The target is the sulfurtransferase TusA from Actinomycetes: MTGPDEVTRPAAPTAPAEVLDCRGQRCPLPVIGLARRLPELPVGAVLRVLADDPAAAVDIPAWCRMRGQEFVAAHSEGPGYEVRRTH

The starting nanobody, numbered sequentially along its chain, is: EVQVVESGGGLVQPGGSLRLSCAASGFTGGLEYSFTAWYRQAPGNQHERVAIILFHGMTAYPDSVKGRFTISRDNAKNTGYLQMNSLKSEDTAVYYCARSDIDEEDLEADDYWGQGTQVTVSS

The predicted pose of the binder on its target:
């Protein structure tokens, strides 16, 4: 877990720093969970939000634009959305 | 006693406009931890959310209505609005306003629905 590989490794190919599981929640509840959880992570960290309500594909990017956070990805084969804390 | 009441529906020709209102009363909290959404349902279809506005002002729309529908709210009147422009026959449906209050401790929502208001777009 610890060691030299943790020092400055870019996050691009690795799993996100945290997973927030919002499956079973209707929108916009996953956005509210995202808004609460992201500030608890270090700047630069990626939060993967799991949400199965189709409206999350609209709501999560809209939240990122409003709050100035980075929308990294929507995964095509799962209910995952990746958001990076930028500040 | 909590109430949500829609108004403003009616018959309109294609290309026309309507403004729906969603009056809320009896809520013990303000709009700070709430959201308002509009849904519609045509016969044989599931409910489709056509607009949402969150407590901090975020709005979102599906592609089917984006650019034509605008959700807004007036906090002083505890009333939400849906402005519908460039209406098409496929917009014909019963429109429901939903007000949801969110308990931040457990992220649960209490949902309150109005009775629905009919919008018919027909030549």
């Amino acid at each position: 877990m610890t060691g030299p590989d943790e020092v400055t490794r870019p996050a691009a190919p690795t799993a996100p720093a945290e997973v927030l599981d919002c499956r079973g929640q209707r929108c916009p509840l996953p956005v509210i969970g995202l808004a609460r959880r992201l500030p608890e992570l270090p700047v630069g960290a990626v939060l993967r939000v799991l949400a199965d309500d189709p409206a999350a594909a609209v709501d999560i990017p809209a939240w990122c634009r409003m709050r100035g956070q980075e929308f990294v990805a929507a995964h095509s084969e799962g209910p995952g959305y990746e958001v990076r804390r930028t500040h | 006693e909590v109430q949500v009441v829609e108004s403003g529906g009616g018959l309109v020709q294609p290309g026309g406009s309507l403004r729906l209102s969603c009056a809320a009363s009896g809520f013990t909290g303000g709009l700070e931890y709430s959201f308002t959404a509009w849904y519609r349902q045509a016969p044989g279809n599931q409910h489709e959310r056509v607009a949402i506005i969150l407590f901090h002002g975020m709005t979102a729309y599906p592609d089917s209505v984006k650019g034509r529908f605008t959700i807004s709210r007036d906090n002083a009147k505890n009333t939400g609005y849906l402005q519908m422009n460039s209406l098409k026959s496929e917009d014909t449906a019963v429109y429901y306003c939903a007000r949801s209050d969110i308990d931040e401790e457990d992220l649960e929502a209490d949902d309150y629905w109005g009775q629905g208001t009919q919008v018919t777009v027909s030549s």

Every structure and outcome here comes from computation, with nothing measured at the bench.

## Trial 1: M58K, Y61I, I102F

We begin with three binder mutations together, M58K, Y61I and I102F, and the modelled interface deteriorates. Beforehand, Met58 in CDR2 rests against the target's Asp59, Ala62, Trp63 and Met66, Tyr61 grazes its Val58, and Ile102 in CDR3 meets its Leu29 and Ile32. The variant cannot be placed reliably, and no single mutation can be blamed. The starting design remains the parent, our best so far.

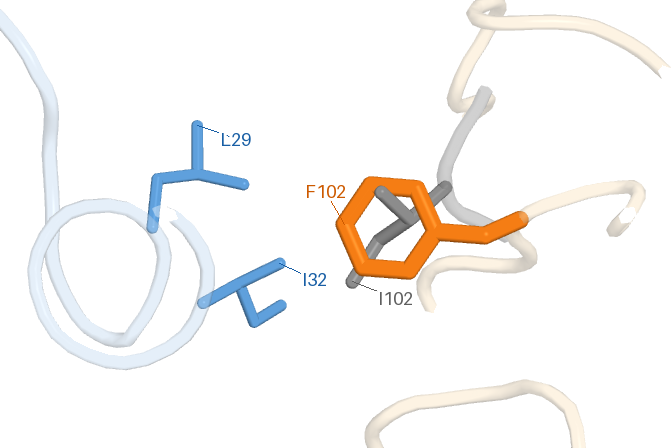
I102F is overlaid on the parent's pose, with the old side chain gray, the new one orange, and target Leu29 and Ile32 blue. Only one of the repeated predictions is pictured each time, with dashes for its possible hydrogen bonds; the discussion ignores those that don't recur across predictions.

## Trial 2: I102V

I102V alone leaves the modelled interface essentially unchanged. Valine is one carbon shorter than isoleucine but still reaches target Leu29 and Ile32, so either branched side chain seems to suit this hydrophobic patch. The parent keeps isoleucine.

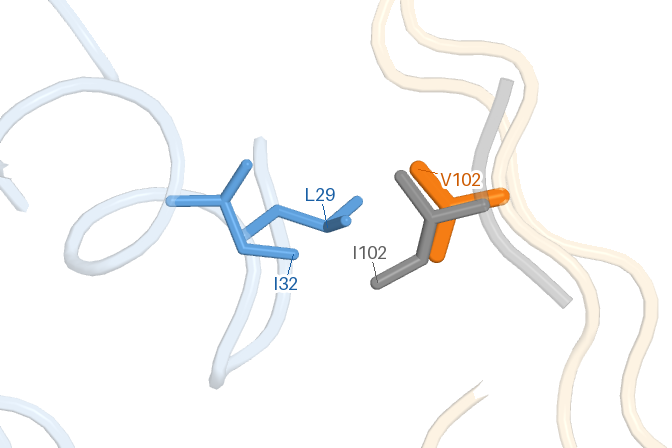
I102V is shown beside target Leu29 and Ile32.

## Trial 3: A60S

A60S, in CDR2, is expected neither to help nor to hurt. Alanine only brushes target Val58 and Asp59, whereas serine lies against Asp59 and hydrogen-bonds to it. That bond may merely replace one with water, and the mutation is not kept.

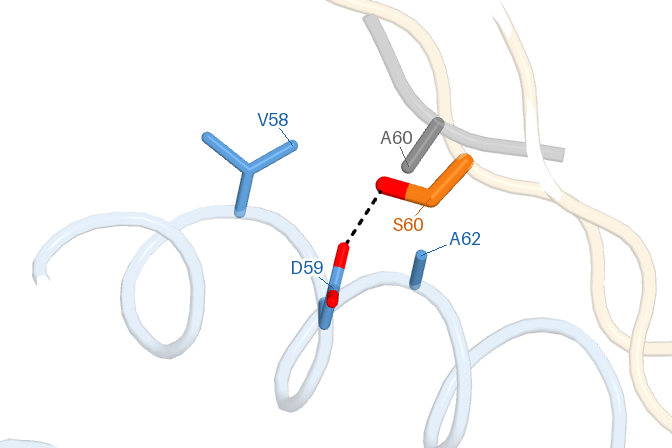
A60S appears with target Val58, Asp59 and Ala62.

## Trial 4: L54F, I102V, A109L

Combining L54F, I102V and A109L gives a design that is inferior by the score. In the parent, Leu54 sits on target Pro28, Ile102 on target Leu29 and Ile32, and Ala109 on that same Leu29. The new contacts are uncertain. Since I102V alone is neutral, suspicion falls on the two enlargements, though this trial cannot separate them. The parent stays.

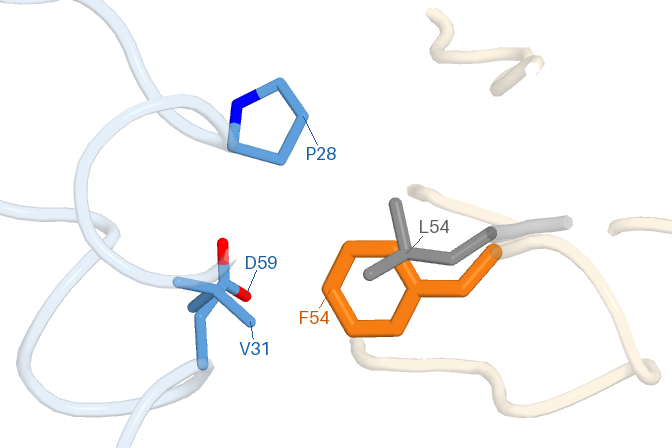
L54F is shown with target Pro28, Val31 and Asp59.

## Trial 5: D101V

With D101V, in CDR3, the score stays about level. Neither aspartate nor valine makes lasting contact with the target, which probably explains why removing the charge matters so little. We retain aspartate.

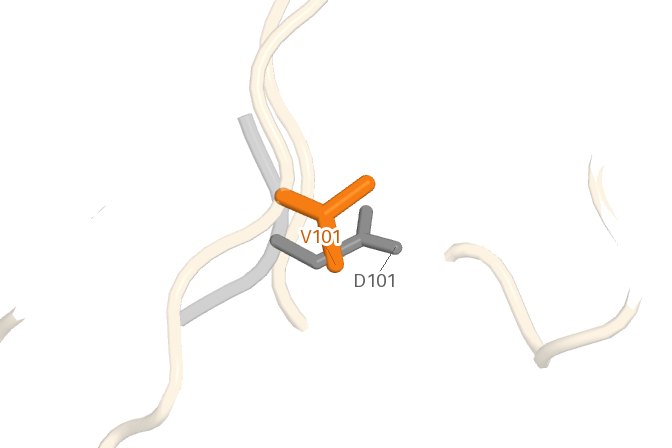
D101V is shown with no target residue near enough to draw.

## Trial 6: D111G

D111G is expected to hurt. The parent's Asp111, in CDR3, forms a salt bridge with target Arg26, while the variant has no dependable placement. Glycine cannot supply that charge pair and may also loosen the loop, so either effect could contribute. The mutation is dropped.

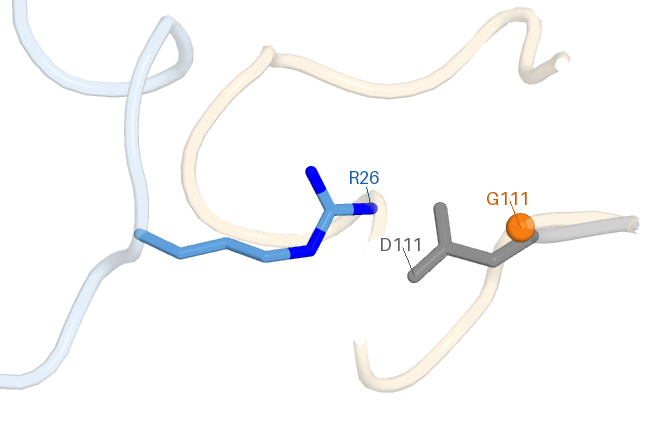
D111G is superimposed on the parent's pose beside target Arg26.

## Trial 7: L107M

L107M comes out roughly even by the score. Leu107, in CDR3, leans on target Ile32 and Arg36. Methionine is similarly hydrophobic, but this variant's position is too uncertain to tell whether those contacts survive. Leucine remains.

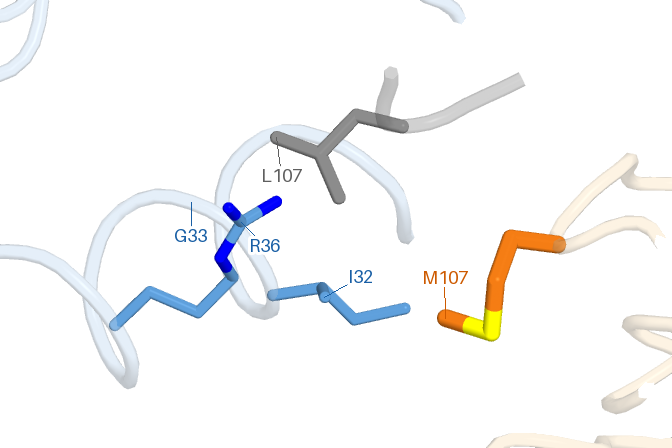
L107M is laid over the parent's pose near target Ile32, Gly33 and Arg36.

## Trial 8: Y61D

The modelled interface holds steady under Y61D. Tyrosine and aspartate both just skim target Val58. Trading an aromatic ring for a small acid is a substantial chemical change, so the indifference suggests a peripheral position. The parent is unchanged.

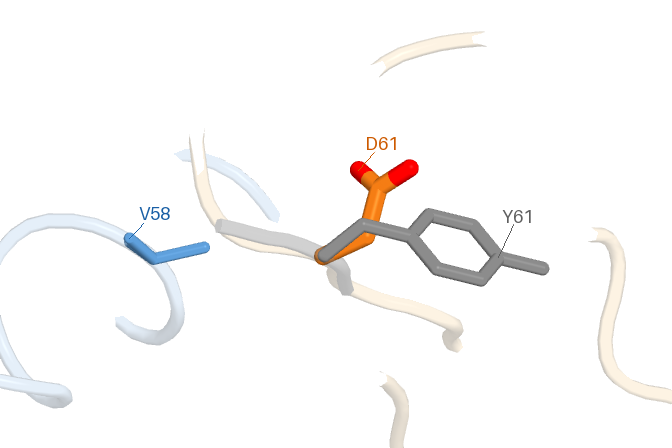
Y61D appears next to target Val58.

## Trial 9: H56I

With H56I, in CDR2, the modelled interface improves. Both residues lie against target Met66, so the partner stays the same while the chemistry changes. A fully nonpolar side chain plausibly suits that methionine better than a polar imidazole ring does. This variant becomes the parent.

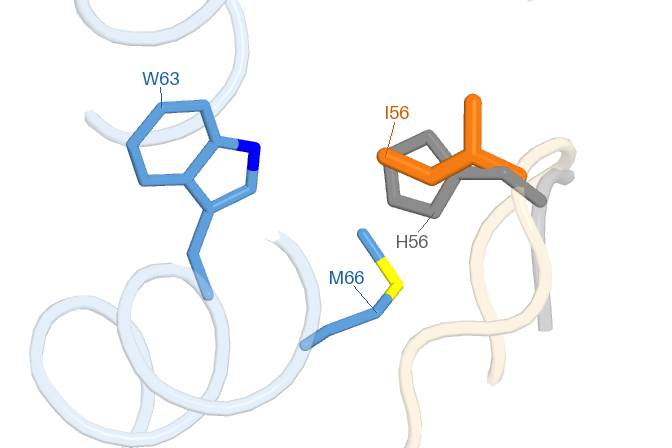
H56I is shown with target Trp63 and Met66.

## Trial 10: L107M

On the new parent, L107M again makes no appreciable difference to the score. Here leucine contacts target Arg36, and methionine contacts target Ile32 instead. It looks like an even exchange along one helix, and we stay with leucine.

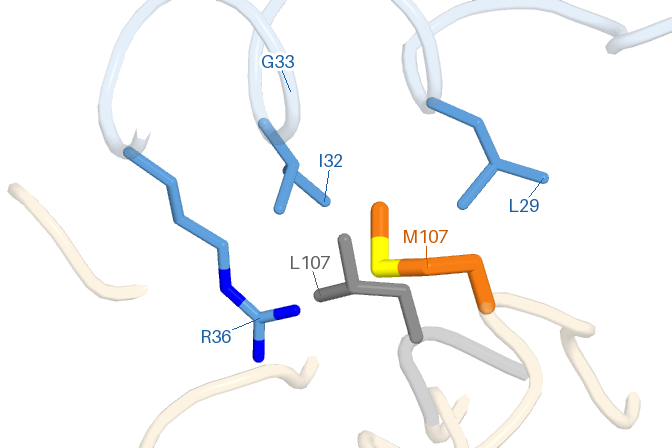
L107M is seen with target Leu29, Ile32, Gly33 and Arg36.

## Trial 11: Y33W

Y33W, in CDR1, is expected to help a great deal. Tyrosine has no persistent target contact, but tryptophan spreads across target Val31, Ile32 and Ala35. Its larger ring system apparently covers a hydrophobic helix face that tyrosine leaves open.

Elsewhere, binder Ala60 settles against target Val58 and binder Leu107 against target Ile32, while binder Glu104 loses its backbone hydrogen bond to target Arg36. We carry Trp33 forward.

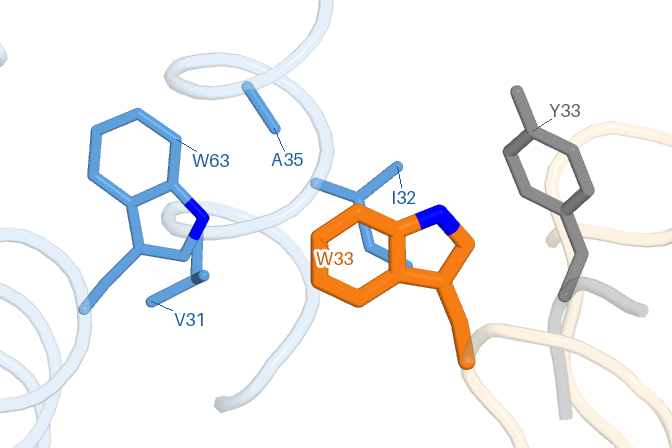
Y33W is shown among target Val31, Ile32, Ala35 and Trp63.

## Trial 12: A109I

A109I, in CDR3, is superior by the score. In this parent, alanine makes a backbone hydrogen bond to target Arg26; isoleucine instead nestles against Arg26 and Leu29, probably burying more nonpolar surface.

The binder's Trp33 shifts from target Val31 and Ala35 to Arg36. Its Phe55 and Met58 gain target Ile32 and Val31 respectively, and its Leu107 leaves Ile32. Ile109 joins the parent.

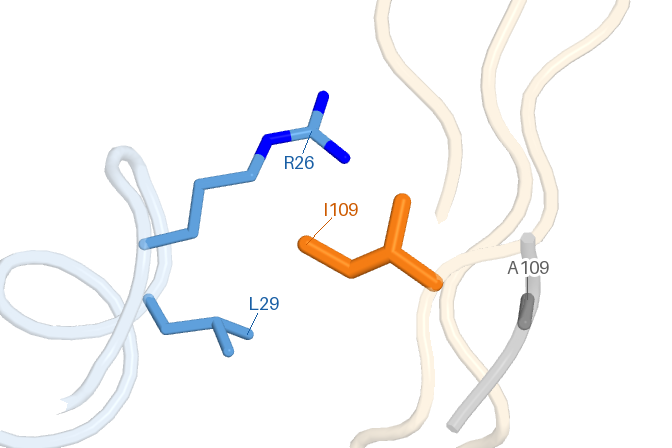
A109I appears beside target Arg26 and Leu29.

## Trial 13: I52F, A60K, I102Y

Under I52F, A60K and I102Y together, the modelled interface deteriorates sharply. The parent's Ile52 contacts target Pro28, its Ile102 contacts target Leu29, and its Ala60 lightly touches target Val58, Asp59 and Ala62. All three replacements are larger, so crowding is plausible, but no trustworthy arrangement emerges to confirm it. None is kept.

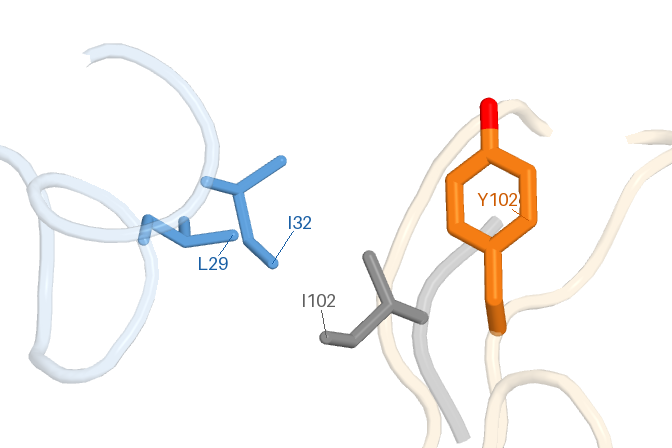
I102Y is overlaid on the parent's pose with target Leu29 and Ile32.

## Trial 14: D111E

D111E is far inferior by the score. Yet glutamate, one methylene longer, preserves the salt bridge to target Arg26. Binder Met58 loses target Val31, and binder Glu104 regains its backbone hydrogen bond to target Arg36. These contacts do not explain so large a drop. The parent stands.

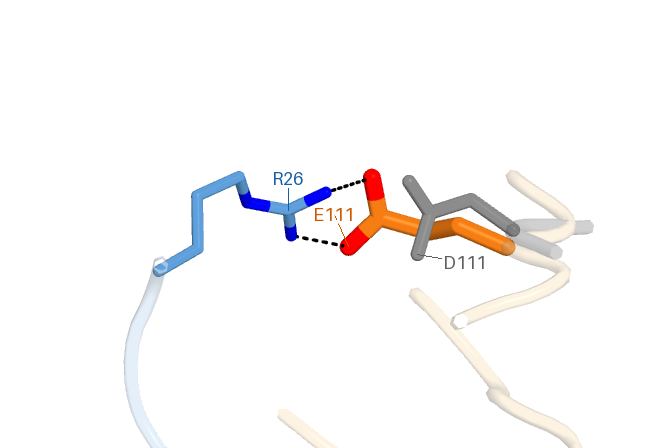
D111E is shown with target Arg26.

## Trial 15: I102V

Repeating I102V on the present parent yields another near tie by the score. Isoleucine touches target Leu29, and valine adds Ile32. Binder Trp33 moves from target Arg36 back to Val31 and Ala35, and binder Tyr39 gains a hydrogen bond to target Arg26. Meanwhile, binder Phe55 and Met58 lose target Ile32 and Val31 respectively. Gains and losses seem to cancel, and the mutation is set aside.

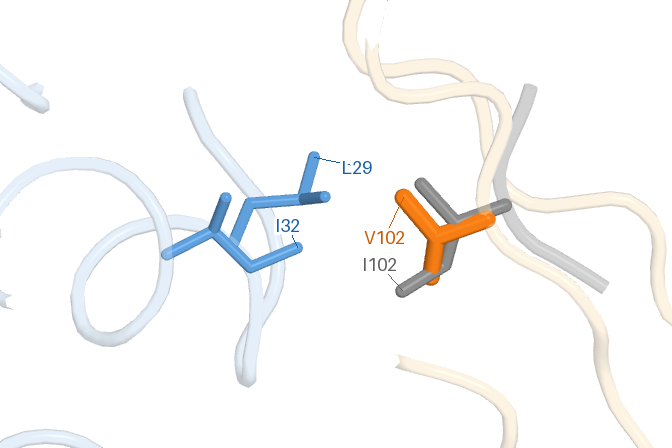
I102V is drawn alongside target Leu29 and Ile32.

## Trial 16: F55N, I102V, D111E

When F55N, I102V and D111E arrive together, the modelled interface improves. In CDR2, Asn55 gives up phenylalanine's contact with target Ile32, while Val102 reaches both that residue and target Leu29. Glu111 maintains the bridge to target Arg26. Binder Trp33 exchanges target Arg36 for Val31 and Ala35, and binder Glu104 now forms a salt bridge with Arg36.

Separately, I102V is neutral and D111E strongly unfavorable, so the combination apparently matters. F55N has no solo test and cannot take the credit. All three enter the parent.

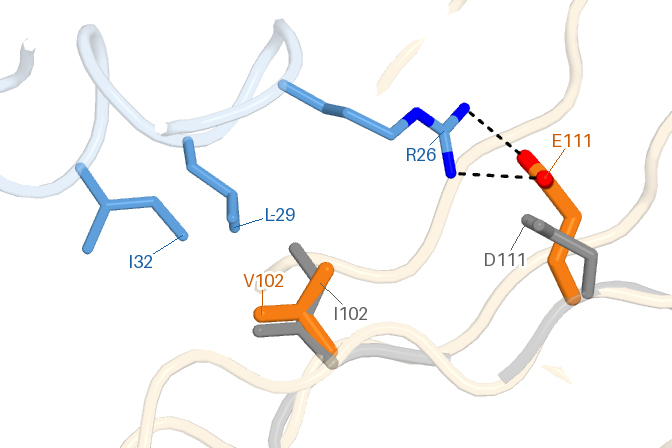
I102V and D111E are shown with target Arg26, Leu29 and Ile32.

## Trial 17: L54F, I56D, E111D

L54F, I56D and E111D are together expected to hurt badly. Phe54 still meets target Pro28, and Asp111 still pairs with target Arg26. Asp56 abandons target Met66 for a salt bridge with Arg67. The binder's Trp33, Met58 and Val102 also lose target Val31, Asp59 and Leu29 respectively. The new charge pair seemingly cannot repay the lost packing, although no mutation is isolated here. The parent stays.

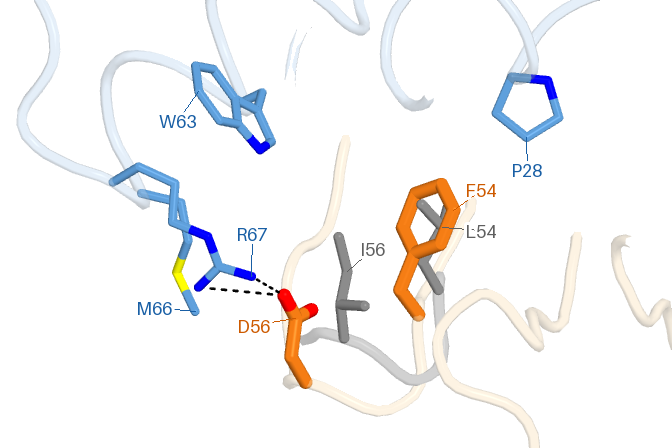
I56D and L54F appear with target Pro28, Trp63, Met66 and Arg67.

## What the predictions favor

The best design overall comes from trial 16: EVQVVESGGGLVQPGGSLRLSCAASGFTGGLEWSFTAWYRQAPGNQHERVAIILNIGMTAYPDSVKGRFTISRDNAKNTGYLQMNSLKSEDTAVYYCARSDVDEEDLEIDEYWGQGTQVTVSS

It carries Y33W, F55N, H56I, I102V, A109I and D111E. By the score it is far superior to the start, and its interface is predicted with confidence.

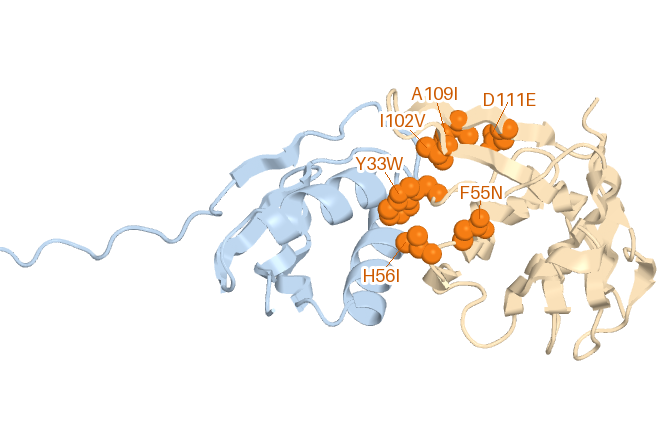
The final complex shows the target in pale blue and the binder in pale orange, with side chains that differ from the start as orange spheres.

The predictions favor hydrophobic coverage of the target from Pro28 to Ala35. On the binder, that means tryptophan at 33, isoleucine at 109, isoleucine or valine at 102, and leucine or methionine at 107, with Phe35, Ile52 and Leu54 gathered around target Pro28. Against the other target helix, they favor nonpolar Ile56 on target Met66, alongside the retained binder Met58.

Charge pairs complete the modelled interface: binder Arg49 with target Asp59, binder Glu104 with target Arg36, and an acid at binder position 111 with target Arg26. Which acid works appears to depend on the surrounding sequence. Binder Lys66 lies near target Arg65, a possible repulsion left untested.

The predictions argue against glycine at binder position 111 and, less certainly because the mutations come in groups, against charges at 56 or 58 and aromatic rings at 52, 54 or 102. Their clearest preference is for nonpolar side chains that fit the target's hydrophobic surfaces; an extra hydrogen bond or salt bridge does not by itself promise a gain.